# Edits to a minibinder against Eikenella NlpE

The binder covered a surface of the copper resistance protein NlpE from Eikenella made of several strands and the loops around them, with charged, aromatic and small residues side by side. The target sequence may represent one domain of the protein.

Target sequence: MQTRSALPLILLLAACTPQDNTAPASVPAAASSTAASQPPAAPAASAASTSARPAAQWSGRYYGVLPCASCEGIETTLVLKEDGSYQLTETYKQRQPFTEETAGRFTWRKPQEVLQLDKAGGERLYQIGHGQIWALDADGKQVEGELANLYILKQTASQP

Starting binder, an 87-residue helical design: NREKKFKRLLKELIKEVKKVMKKLKKKGKIEQYEQFKKVYKALKKARKNGDEELFREIRFELDRLNHKYTNNLKVPKAIHNVFQLVQ

Predicted structure:
């Protein structure tokens, strides 16, 4: 049964369940890479305005509820890891919640200032701040206007 | 009159979606463009036929695509304006 896009209740197919058990795939991610918490914690031996911040300052878990025109909001958790990987969980808050989980790698568009998710993450751009990040538009600009503050994800406690 | 307002509001939404599609195409993001194109065609069909139910069926996917690829502010605002009428 394929999802006709015309089926909003495809989201019901959150019951893509059958393969949810591939969640164990997360296990491999937990493998050694996390054990390599030896960030090149190179103390910011940086020089310029783009001086490298310690990875511990920008890595971690970020949370926010982003605007949704078709639902009550998108609960968003983005985990940025020092090794350049990310995990993104988005729950569209509606009568039947729909959750999307994406994992992949990011690259720096501007070192330690703007990152870009890979294709799996929609190539989305985020600007790194202190204790928070901004979800940027496709041009790499902060969202403007009255809704601008709603595009901020706040860094949460370092525990997962 | 309600149908007339529906078509007018949907016209504004379609206009904003088209702007997004042009930017995606210009940036060479063809796969994203094609995803929007499918929804764009459905929007035009809904407008042509005054089909409120078709709009309701596709609004979530449009919102999701915009959120995932562009974070454009005008698209979700236009979605909201149409939905306020047809809910």

All structures and binding outcomes were estimated by computation, and none was measured. Each mutant was compared with the parent, the best design up to that point. Edited positions belong to the binder.

## Helix 3 and its flanking contacts

Mutant 1 combined E to L at position 31, which grazed target K119, with R to Y at position 59, which lay against target S70. It was predicted to bind worse. Y59 still met S70, while L31 had no lasting contact, so losing a negative charge near K119 may have mattered.

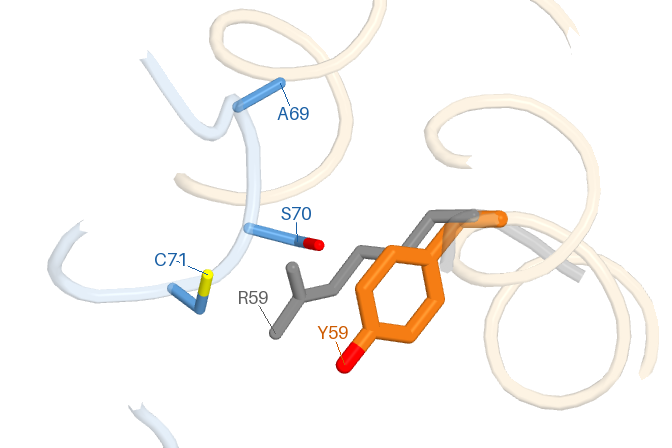
R to Y at position 59 near target A69, S70 and C71, with the old side chain gray, the new one orange and target residues blue. Throughout, dashed lines are the polar contacts of just the one model drawn; the discussion ignores those that don't recur across predictions.

Mutant 2 changed Y to G at position 69 and I to G at position 79, residues that rested on target G122 and A69, respectively. Computed binding fell sharply. Both contacts faded, as did the bonds from binder K29 and Q32 to target E123. Glycine offers no side chain for packing and may also have loosened the helices.

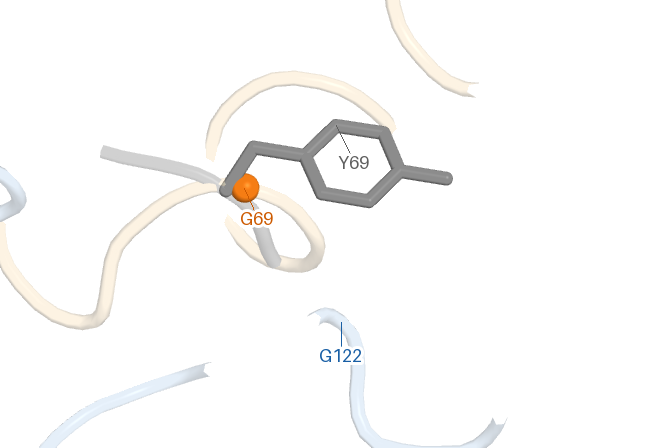
Y to G at position 69, beside target G122.

Mutant 3 carried K to Y at position 27, which bonded to target D139 and the A138 backbone, and K to G at position 68, which touched target G122. It was predicted to bind far worse. No reliable pose emerged, so the contacts could not explain the loss.

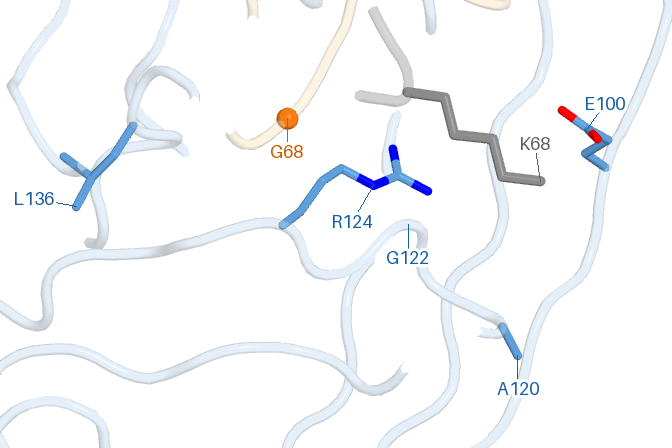
K to G at position 68, laid onto the parent's pose, with target E100, A120, G122, R124 and L136.

In mutant 4, K to H at position 23 altered a salt-bridge partner of target D139. Computed binding went down. H23 made a hydrogen bond instead, probably a weaker substitute because histidine is mostly uncharged.

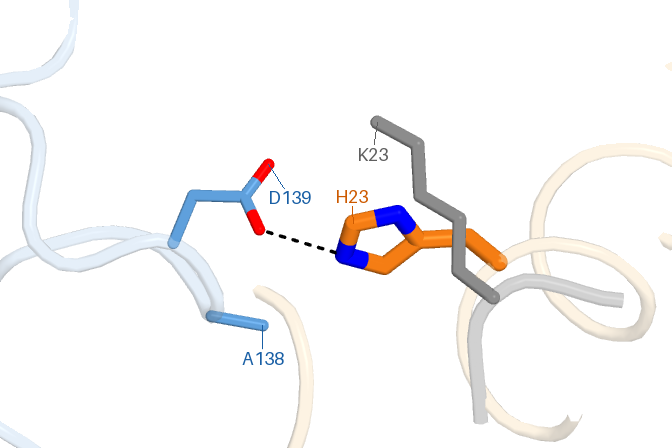
K to H at position 23, near target A138 and D139.

Mutant 5 paired R to F at position 59, against target S70, with L to T at position 73, against target V143 and Y151. It was predicted to bind better and became the parent. Both residues kept the same partners, leaving the source of the gain unclear.

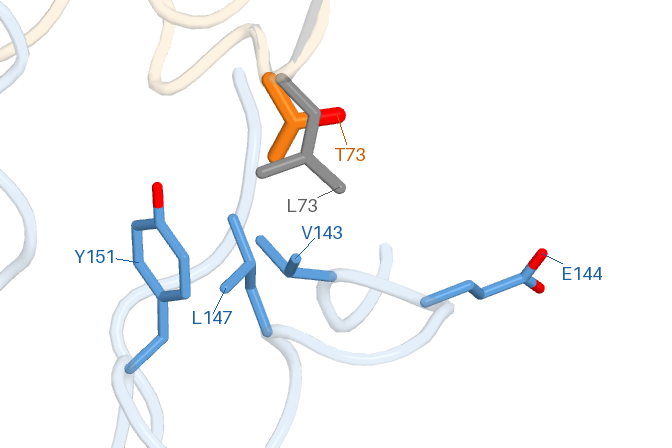
L to T at position 73, with target V143, E144, L147 and Y151.

## The central face of helix 3

Mutant 6 made F to L at position 60, which lay on target S70, Y92, Q94 and F98, and D to F at position 63, which hydrogen-bonded to target S70 and the A69 and S70 backbone. Computed binding dropped steeply. L60 lost the aromatic partners, and F63 met C68, A69, I74 and Y92 without hydrogen bonding. Either loss could have been responsible.

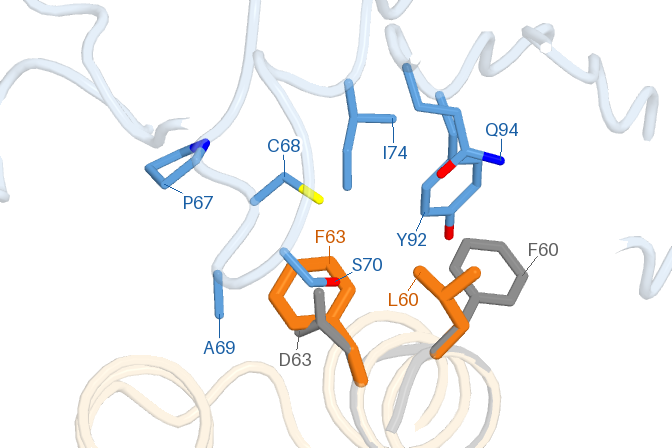
D to F at position 63 and F to L at position 60, with the parent laid onto the new pose near target C68, A69, S70, Y92 and Q94.

Mutant 7 joined D to S at position 63, on that same loop, with H to F at position 67, which touched target L66 and I74 and hydrogen-bonded to E90 and R124. It was predicted to bind much worse. S63 retained only a bond to S70, and F67 kept the packing but could not hydrogen-bond. Nonpolar contact apparently did not replace the polar network.

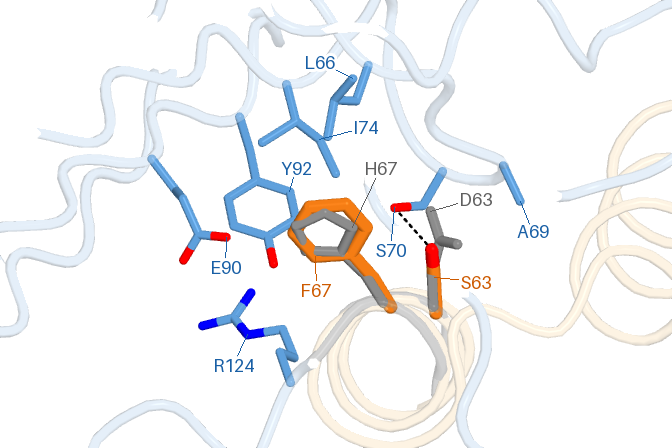
H to F at position 67 and D to S at position 63, among target L66, A69, S70, I74, E90, Y92 and R124.

Mutant 8 had F to Y at position 59, beside target S70, and H to N at position 67, the partner of target E90 and R124. Computed binding was essentially unchanged, and the parent stayed. Y59 kept its contact, while N67 touched I74 and hydrogen-bonded to E90 and Y92, suggesting that another polar residue could serve here.

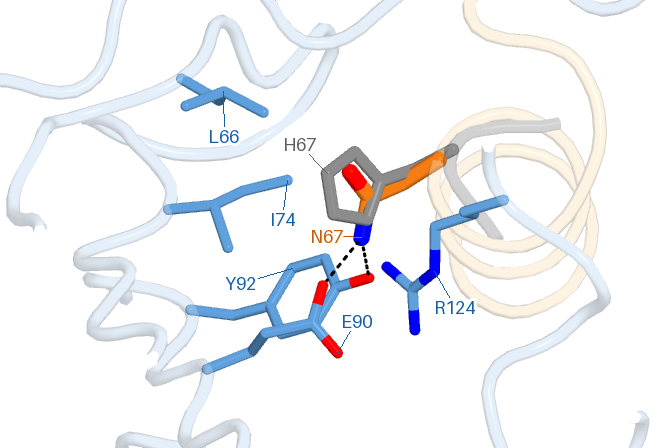
H to N at position 67, with target L66, I74, E90, Y92 and R124.

## The loops around the strands

Mutant 9 introduced Y to D at position 69, which covered target G122, and P to A at position 76, which brushed target A69. It was predicted to bind worse. A76 remained marginal, and D69 only skimmed G122 and A138. As with glycine, removing the ring may have cost useful packing.

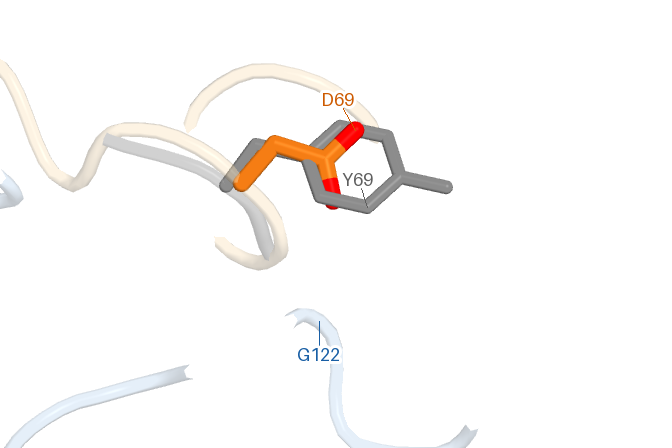
Y to D at position 69, beside target G122.

Mutant 10 combined K to L at position 27, the partner of target D139 and A138, with Q to K at position 32, which hydrogen-bonded to target E123. Computed binding went down greatly. K32 formed a salt bridge with E123, but L27 lost its hold, the pose shifted, and binder T70 lost its backbone bond to A138. K27 may have been anchoring this edge.

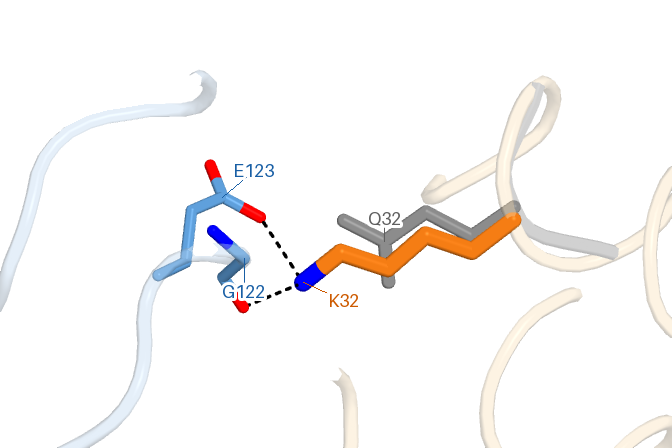
Q to K at position 32, with the parent laid onto the new pose near target G122 and E123.

Mutant 11 changed K to H at position 68, against target G122, and T to V at position 73, against target V143 and Y151. It was predicted to bind worse. V73 kept its partners, and H68 added contact with G121 and hydrogen bonding to R124, so the contacts did not account for the decline.

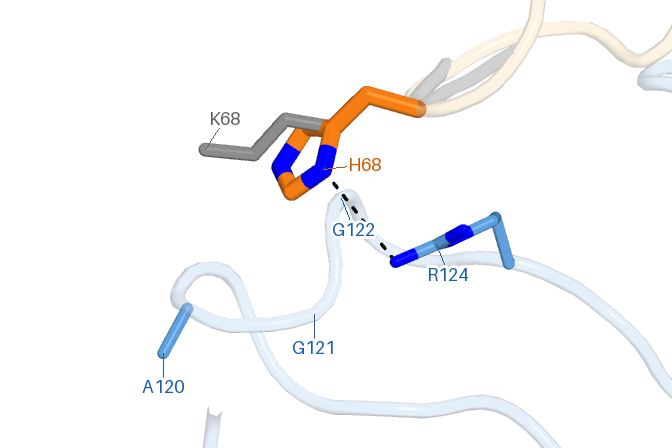
K to H at position 68, with the parent laid onto the new pose near target A120, G121, G122 and R124.

Mutant 12 paired Q to K at position 32, the partner of target E123, with D to E at position 63, bonded to the target's A69–S70 loop. Computed binding went up, and this mutant became the parent. K32 bridged to E123 and bonded to the G122 backbone, while E63 kept the loop hydrogen bonds and reached C68. Added charge pairing or longer reach could each have helped.

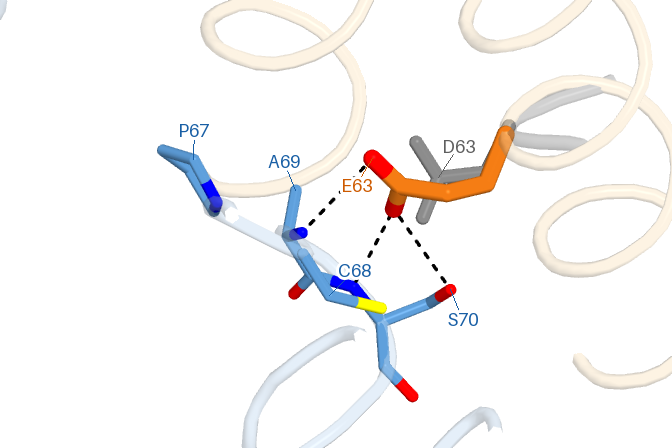
D to E at position 63, with target P67, C68, A69 and S70.

Mutant 13 made K to E at position 38, which had no persistent target contact. It was predicted to bind about as well as the parent and was not kept. E38 also stayed clear of the target, probably explaining the tolerance of charge reversal.

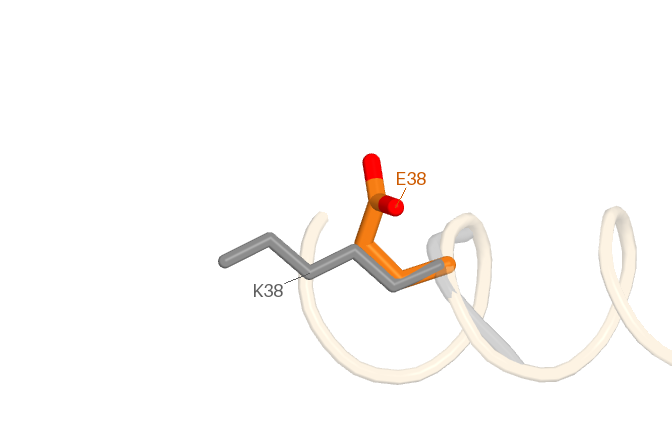
K to E at position 38, with no target residue close enough to draw.

In mutant 14, K to H at position 27 replaced a lysine paired with target D139. Computed binding fell a long way. H27 found no stable partner, the pose moved, and the backbone bond from binder T70 to target A138 disappeared. This lone edit supported the inference that K27 contributed to the losses in mutants 3 and 10.

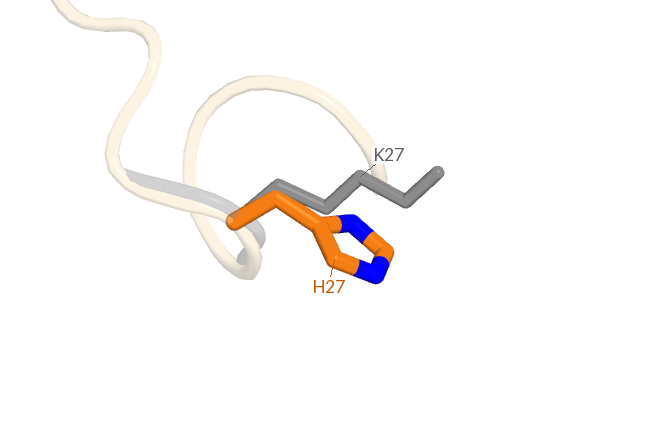
K to H at position 27, with the parent laid onto the new pose and no target residue close enough to draw.

## Helix 4 and its surroundings

Mutant 15 carried P to F at position 76, which only grazed target A69. It was predicted to bind better and became the parent. F76 nestled against target P67, C68, A69 and L147, probably burying a nonpolar patch that proline had left open.

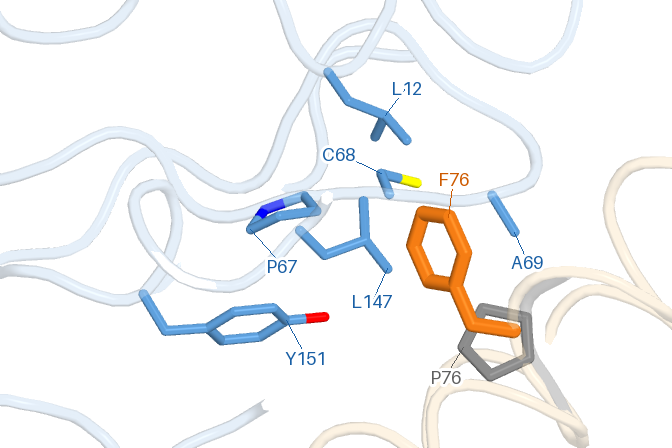
P to F at position 76, with the parent laid onto the new pose near target P67, C68, A69 and L147.

Mutant 16 combined T to L at position 70, backbone-bonded to target A138, with F to W at position 76, on that patch. Computed binding held steady, and the parent was retained. L70 preserved the bond, which needs no particular side chain, and W76 reached the same partners as phenylalanine.

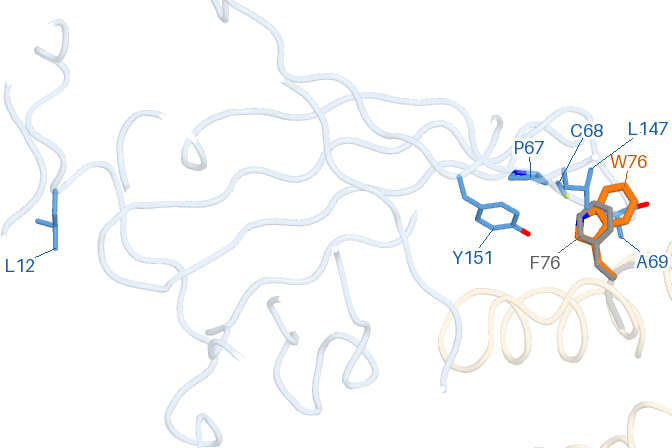
F to W at position 76, with target P67, C68, A69 and L147.

Mutant 17 changed K to Y at position 77, salt-bridged to target E146, and F to L at position 83, against target S70. It was predicted to bind similarly and was not adopted. L83 still met S70, and Y77 leaned on L147, perhaps offsetting the lost salt bridge.

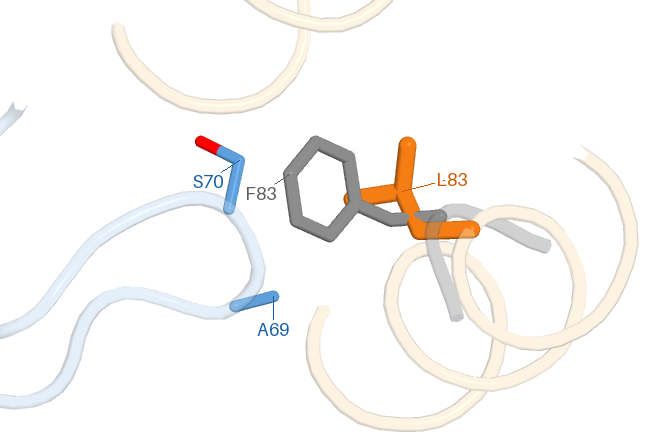
F to L at position 83, near target A69 and S70.

Mutant 18 made F to L at position 76, which covered target P67, C68, A69 and L147. Computed binding hardly moved, leaving the parent in place. L76 lost L147 but kept the rest, suggesting that the patch did not require an aromatic ring.

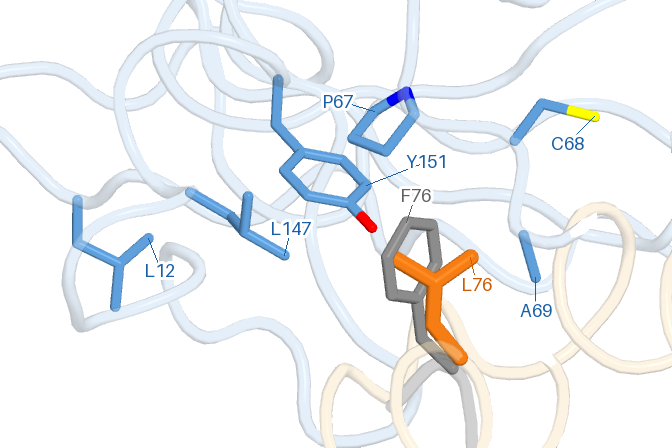
F to L at position 76, with target P67, C68, A69 and L147.

## The complex as a whole

Mutant 15 was the best design, carrying K32, F59, E63, T73 and F76 in place of the starting residues. It was predicted to bind far better than the start, with a confidently modelled interface.

Final binder: NREKKFKRLLKELIKEVKKVMKKLKKKGKIEKYEQFKKVYKALKKARKNGDEELFREIFFELERLNHKYTNNTKVFKAIHNVFQLVQ

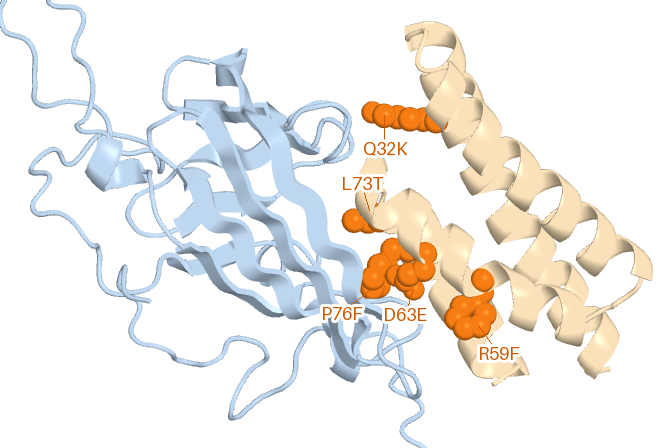
The final complex, with the target pale blue, the binder pale orange and side chains that differ from the start as orange spheres.

The predictions favored lysines at binder positions 23 and 27 facing target D139, and a bulky hydrophobic residue at 76 over target P67, C68 and A69. These preferences rested on single edits. Paired edits suggested an acid at 63 for the target's A69–S70 loop, a hydrogen-bonding residue at 67 for target E90, and lysine at 32 for target E123. They also supported keeping F60 against target Y92 and F98, and Y69 over target G122.

The predictions disfavored removing the positive charges beside target D139, placing glycine at helical contact positions, and trading the central hydrogen bonds for nonpolar rings.